User: What is the target?

Reply: It is RimM, a ribosome maturation factor from Gammaproteobacteria, possibly just one domain of it.

User: Where does the nanobody sit? Both chains here are numbered sequentially, without an antibody scheme.

Target: MVADEILVGKISSVFGIKGWVKVFSYTQPREQIFNYTPWFLAKKDGGLKSIQVLDSRKQGKSLVARLEGIETRQQAEALIGAQIKIQRSQLPPLEPGEYYWHDLIGLKVEDLSHRSLGRIAEMMETGANDVMIVRDEGREMLIPWIRDQVVKKVDLAAGKVQVDWDPEY

Starting nanobody: QVQLQESGGGLVQAGGSLRLSCAASGNSSRPFYWGWYRQAPGKEREFVAGIFGKFPKYADSVKGRFTISRDNAKNTVYLQMNSLKPEDTAVYYCAAISMRGRPLYWGQGTQVTVSS

Computed backbone of the complex, before any changes:
């Protein structure tokens, strides 16, 4: 089973003297991270702490947040480097046939004969369809994410995607 | 390295047609993907049309008016633009992804101006 936690950012530094923190966001757009409250902060000892975001804003090019129970600079400094995670259930619902890239990375890609083409290493935007970058032992193959015509079956539970793609096209 | 050369831009009256071409340089592999994008002054570059192998895709704003096609023997992609409107005025860019790698390669752009 895929882990129930999704990494969405980290606490990068402190902001001011009243406990605000600077946030490095991995979401697109960057501000979307503030819509996934509560956050789960991962500490170095492996514990996750649920924490509410009490206030947030853009500050120049930075994102800043005020967090539940963090009221002093010293408290904020203790959080520097903490990973910000969310539960999968906090993600907005998708239309049928849509998938988060997080769920696609690592899936085994098979052709119509169930032969392995490798695993999805990356996804790439073009403005048309997304493209999966399928890697097998250092070789890469590009396959367009075109449902029905190219991507025939997506089985997240089995960790597989079946495609009909001719690399000689 | 893939090098892209657009041609076919120019000035055309509203309702008219124009055909853009983009050739990939010499001995390069066939691209995995061809795309056309456009950028009007003060606006972000936007997707217009693209083709993965034999599978075309169009932005809603041009569907039914523009047609993308390719000629593998000439290593060239085309954009046939019909029923042109003043809002189609932009610099049009060709883009491609090679079969052997990324990144997305860009041409230098060609100006299309649609007069009323």

Reply: It covers target strands carrying E122, M124, V131, I133 and L142 to P144, plus loops including T126 to N129, I146, Q149, V150 and W165 to Y169. All structures and binding effects here come from computation, not measurement. Each candidate modifies the incumbent, the best design so far.

User: What about M to W at binder position 99, in CDR3? M99 grazes target P167.

Reply: The prediction is essentially unchanged, so the incumbent stays. W99 rests against P167, but binder Y37 stops packing on target T126, possibly cancelling any benefit.

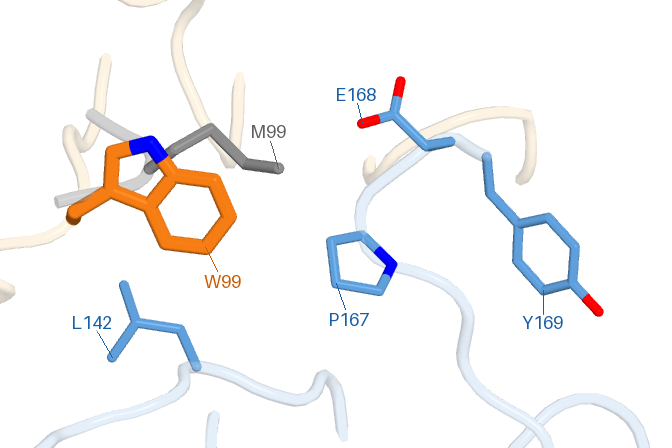
M to W at position 99 near P167 and E168, with the old side chain gray, the new orange and target residues blue. Here and below, any dashes link polar atoms that lie close in one sampled model; the discussion ignores those that don't recur across predictions.

User: And R to K at position 102? This CDR3 arginine salt-bridges target E122 and contacts M124 and I133.

Reply: No real difference is predicted, and R102 remains. Lysine preserves the charge, the bridge and the M124 contact but loses I133. Binder R30 gains a hydrogen bond to target P167's backbone.

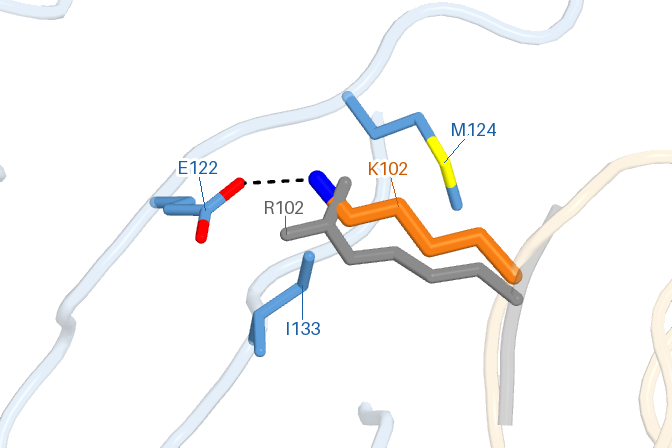
R to K at position 102, beside E122, M124 and I133.

User: Take F to I at 32, Y to R at 33 and S to Y at 98. In CDR1, F32 nestles against target V131, L142, I143, P144 and W165, and Y33 against T126 and A128. S98 brushes L142.

Reply: That is a large predicted loss, with no reliable docked structure. Removing two interface rings may be responsible, but no swap is isolated.

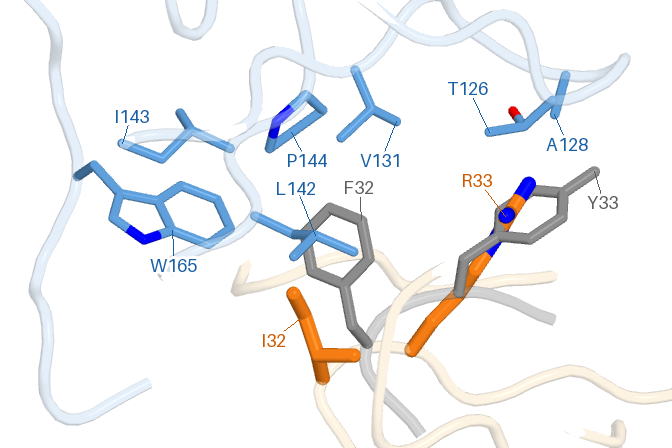
F to I at 32 and Y to R at 33, near T126, A128 and W165.

User: What about Y to H alone at position 33, against target T126 and A128?

Reply: It also brings a large predicted loss and leaves the placement uncertain. Histidine is smaller and more polar, so an aromatic ring as such seems insufficient.

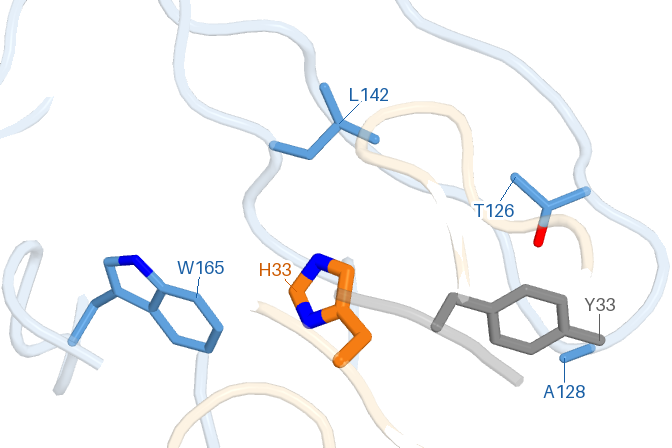
Y to H at position 33, near T126 and A128.

User: And F to P at position 32, in the target's hydrophobic patch from V131 to W165?

Reply: The predicted loss is large, and no convincing complex forms. Proline probably cannot fill the ring's space, and may also distort CDR1.

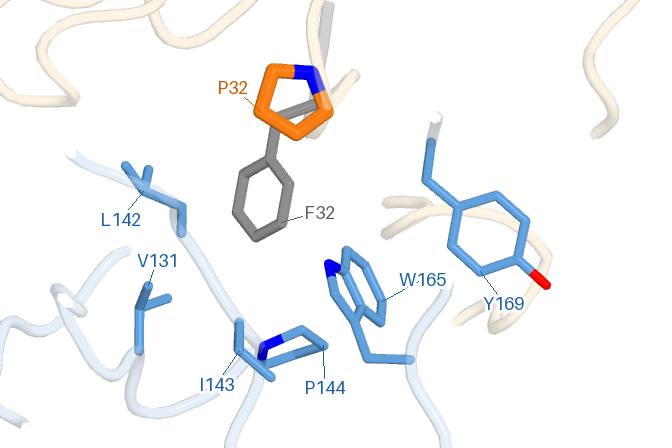
F to P at position 32, facing V131, L142, P144 and W165.

User: Consider R to I at 30, F to G at 32 and R to G at 102. R30 skims target E168, F32 fills that patch, and R102 pairs with E122.

Reply: Together they give a large predicted loss, without a dependable pose. Glycine would leave the patch bare, though the other swaps may contribute.

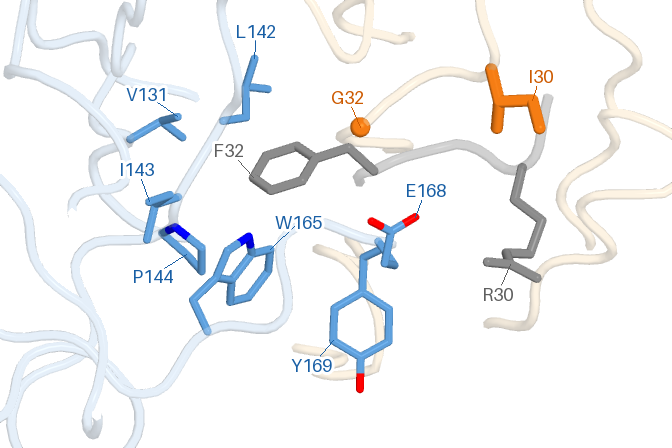
F to G at 32 and R to I at 30, near V131, W165 and E168.

User: How does Y to D at position 33 fare, where tyrosine leans on target T126 and A128?

Reply: It comes out as a large predicted loss, its docking unresolved. Like histidine, aspartate probably offers too little nonpolar surface.

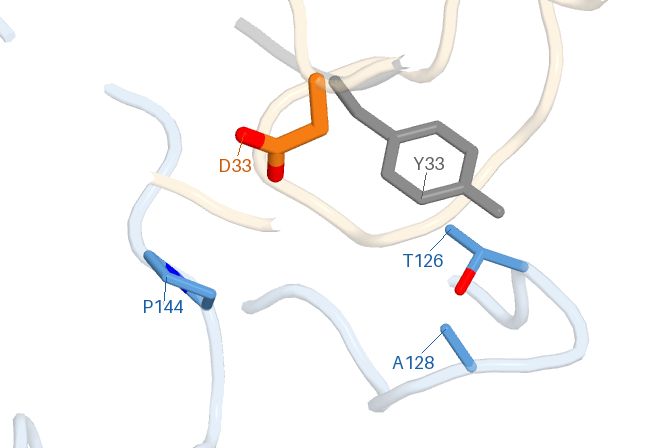
Y to D at position 33, overlaid on the incumbent's pose near T126 and A128.

User: Try R to K at 30, I to D at 97 and R to V at 102. R30 grazes target E168, I97 touches M124, and R102 bridges to E122.

Reply: A large predicted loss follows, with no trustworthy placement. Putting a negative charge against methionine while removing E122's partner could be costly, but the effects cannot be separated.

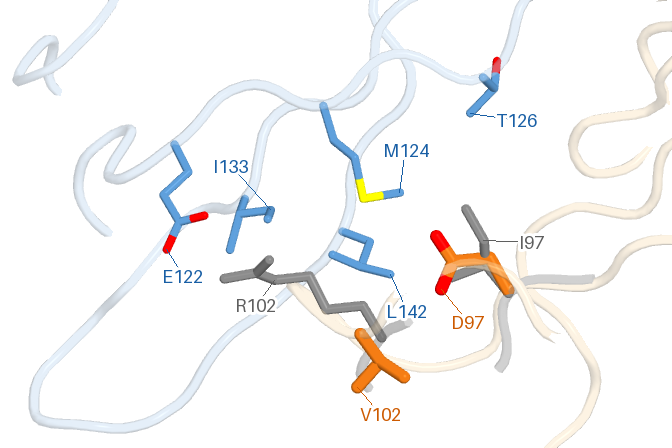
R to V at 102 and I to D at 97, overlaid on the incumbent's pose near E122 and M124.

User: What of F to H at 32, Y to N at 33 and F to V at 55? The first two meet the target's patch and T126 loop. F55, in CDR2, lies on I146, Q149, V150 and W165.

Reply: This candidate shows a large predicted loss and no settled pose. Every replacement is smaller or more polar, presumably stripping away hydrophobic packing.

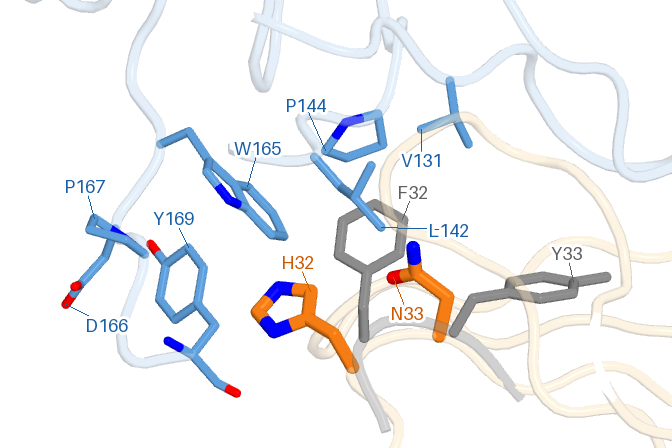
F to H at 32 and Y to N at 33, overlaid on the incumbent's pose near V131, P144 and W165.

User: And L to M at position 104? This CDR3 leucine has no consistent target contact.

Reply: That is a predicted gain, and it becomes the incumbent. M104 reaches target T126, and binder R30 now packs against E168. Methionine's longer, flexible chain may span a gap that branched leucine cannot.

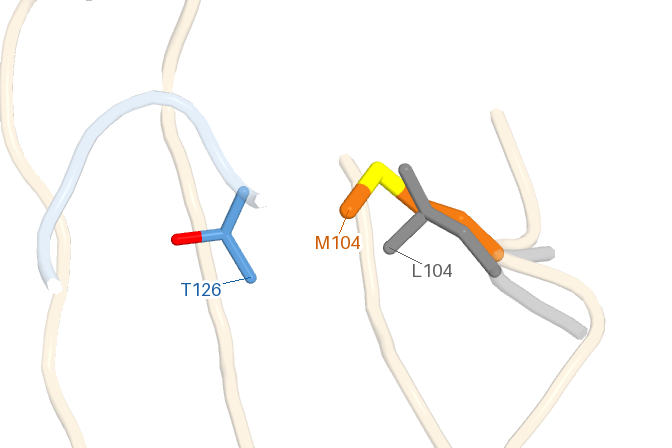
L to M at position 104, beside T126.

User: What about K to Q at position 57 in CDR2, where lysine touches target A128?

Reply: The prediction holds level, so K57 stays. Glutamine contacts N129 and I146 instead, while binder R30 loses its packing on E168. The positive charge seems dispensable.

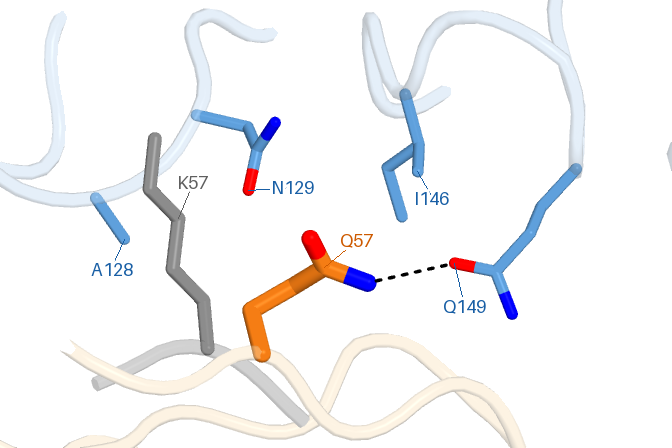
K to Q at position 57, near A128, N129 and I146.

User: Take R to I at 30, F to V at 32 and F to L at 52. R30 now hydrogen-bonds to the target backbone at P167 and E168 and salt-bridges E168. F32 occupies the patch, and F52 contacts A128, N129, V131, P144 and I146.

Reply: The result is a large predicted loss, with no credible docking. Smaller aliphatic chains may underfill the space around V131 and P144, and isoleucine cannot make arginine's side-chain bonds.

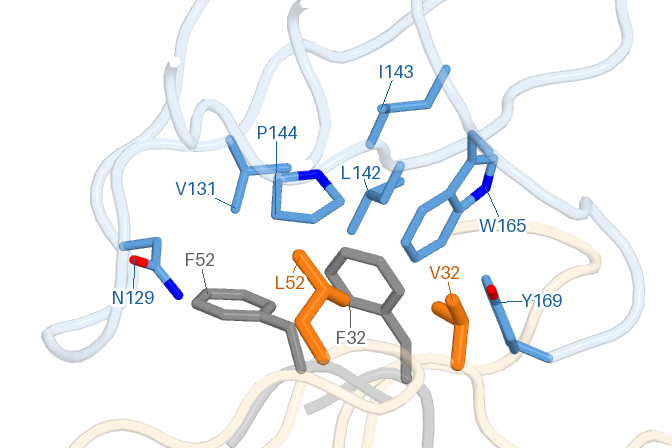
F to L at 52 and F to V at 32, around V131 and P144.

User: And R to F at 30, F to E at 32 and F to I at 55? R30 engages target P167 and E168, both phenylalanines touch W165, and F55 also reaches Y169.

Reply: Here the predicted loss is large and the pose undetermined. Burying glutamate in the hydrophobic patch is a plausible cause, though not an isolated one.

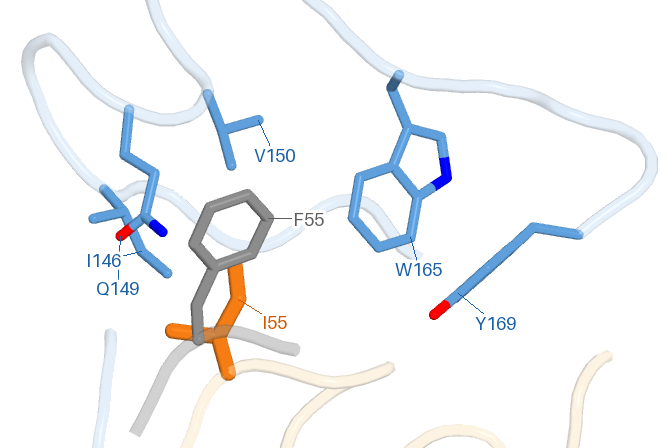
F to I at position 55, near I146, V150, W165 and Y169.

User: Consider W to M at 34, K to Q at 57 and I to L at 97. W34 has no stable target contact, K57 touches A128, and I97 only brushes M124, T126 and L142.

Reply: The combination earns a predicted gain, and all three swaps carry forward. Q57 contacts target N129 and I146 and hydrogen-bonds to Q149, L97 settles on M124, and M34 makes no lasting contact. Binder Y37 gains G127, while R30 loses packing on E168 and Y33 on T126. The glutamine swap alone was neutral, so its companions probably matter, individually or in combination.

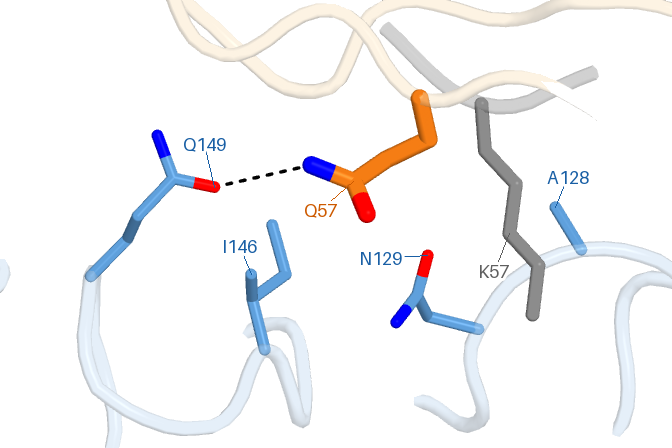
K to Q at position 57, near N129, I146 and Q149.

User: What about Q to F at position 57, currently touching target N129 and I146 and bonded to Q149?

Reply: It produces a large predicted loss. F57 keeps N129 and I146 but cannot make the hydrogen bond. Binder Y37 loses packing on T126 and G127, while Y33 regains T126. Lysine managed without that bond, so the rigid ring may be disturbing the neighbouring fit.

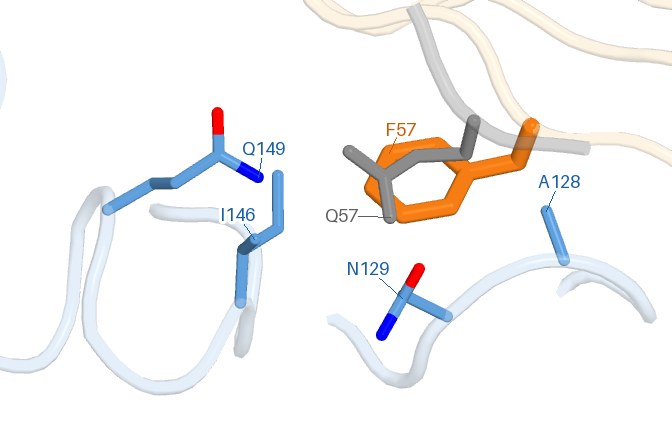
Q to F at position 57, beside N129, I146 and Q149.

User: Try F to L at 32, F to W at 52 and R to I at 102. The rings share target V131 and P144, and R102 meets E122 and M124.

Reply: They amount to a large predicted loss, with no reliable complex. All the replacements are hydrophobic, so shape may matter, but the blame cannot be assigned.

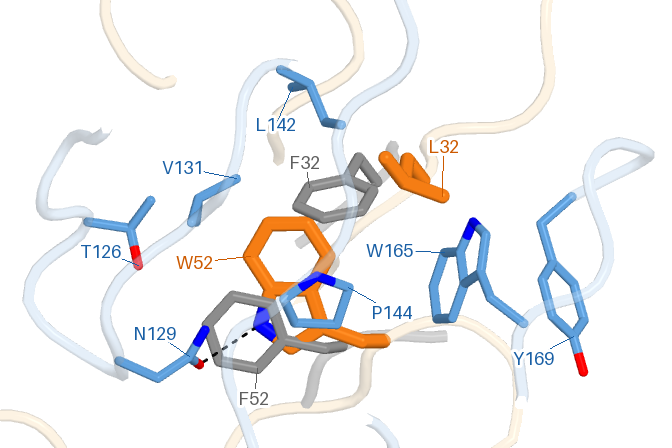
F to W at 52 and F to L at 32, near V131, P144 and W165.

User: And R to N at position 102, which salt-bridges target E122 and touches M124?

Reply: Predicted binding scarcely moves, and the incumbent stands. N102 retains M124 without the bridge, while binder R30 forms one with target E168. The E122 pairing therefore looks optional, or replaceable.

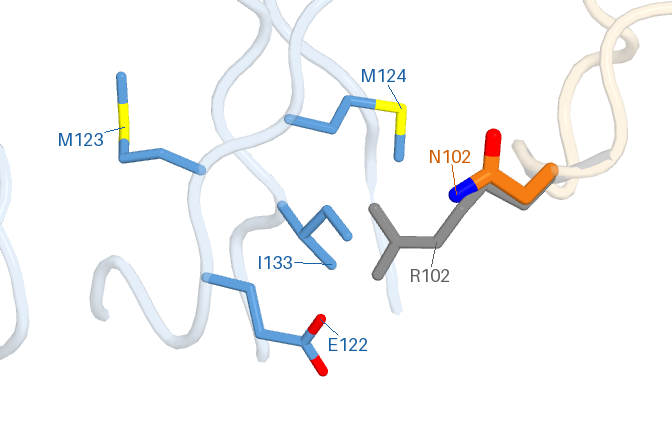
R to N at position 102, near E122 and M124.

User: What of Y to I at 33, K to F at 54 and R to K at 100? Y33 contacts target A128, K54 lies against Y169 with a hydrogen bond between their backbones, and R100 grazes L142.

Reply: A large predicted loss results, with the placement unclear. That fits the earlier sensitivity of position 33, though the other swaps may share responsibility.

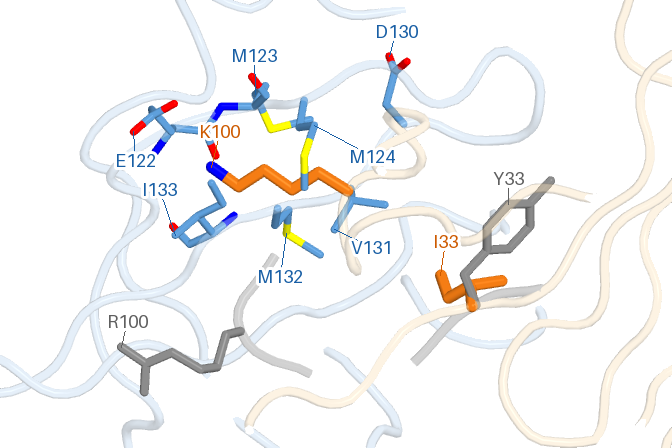
R to K at 100 and Y to I at 33, overlaid on the incumbent's pose near M124, V131 and I133.

User: Which design is best overall?

Reply: The one carrying M34, Q57, L97 and M104, a large predicted gain over the start with a confidently modelled interface.

Final sequence: QVQLQESGGGLVQAGGSLRLSCAASGNSSRPFYMGWYRQAPGKEREFVAGIFGKFPQYADSVKGRFTISRDNAKNTVYLQMNSLKPEDTAVYYCAALSMRGRPMYWGQGTQVTVSS

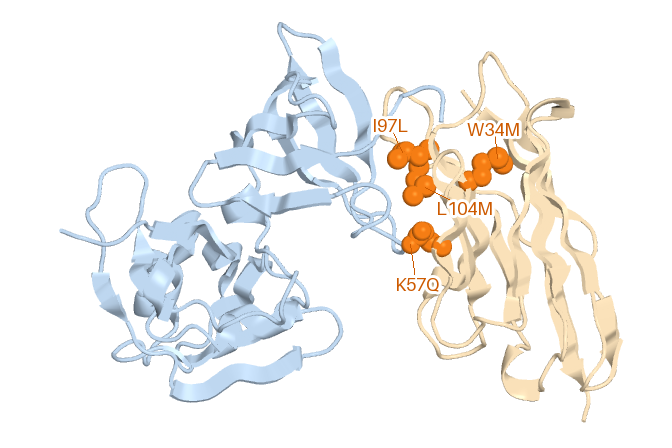
The final complex, with the target pale blue, the binder pale orange and the changed side chains as orange spheres.

User: What does this target want from a binder?

Reply: The predictions favor an aromatic core: F32 on the target's V131, L142, P144 and W165 patch, F52 beside it, F55 on I146, V150 and W165, and Y33 at A128. Single swaps support keeping F32 and Y33, whereas F52 and F55 change only alongside position 32. Framework Y37 and F47 hold the target's T126 to A128 loop.

Around that core, they favor methionine at 104 to reach T126 and a flexible polar chain at 57. Leucine at 97, against M124, and methionine at 34 are supported only together with Q57. Position 102 tolerates arginine, lysine or asparagine, and tryptophan at 99 brings no clear benefit. They argue against shrinking the core rings, replacing them with polar or charged groups, or putting phenylalanine at 57.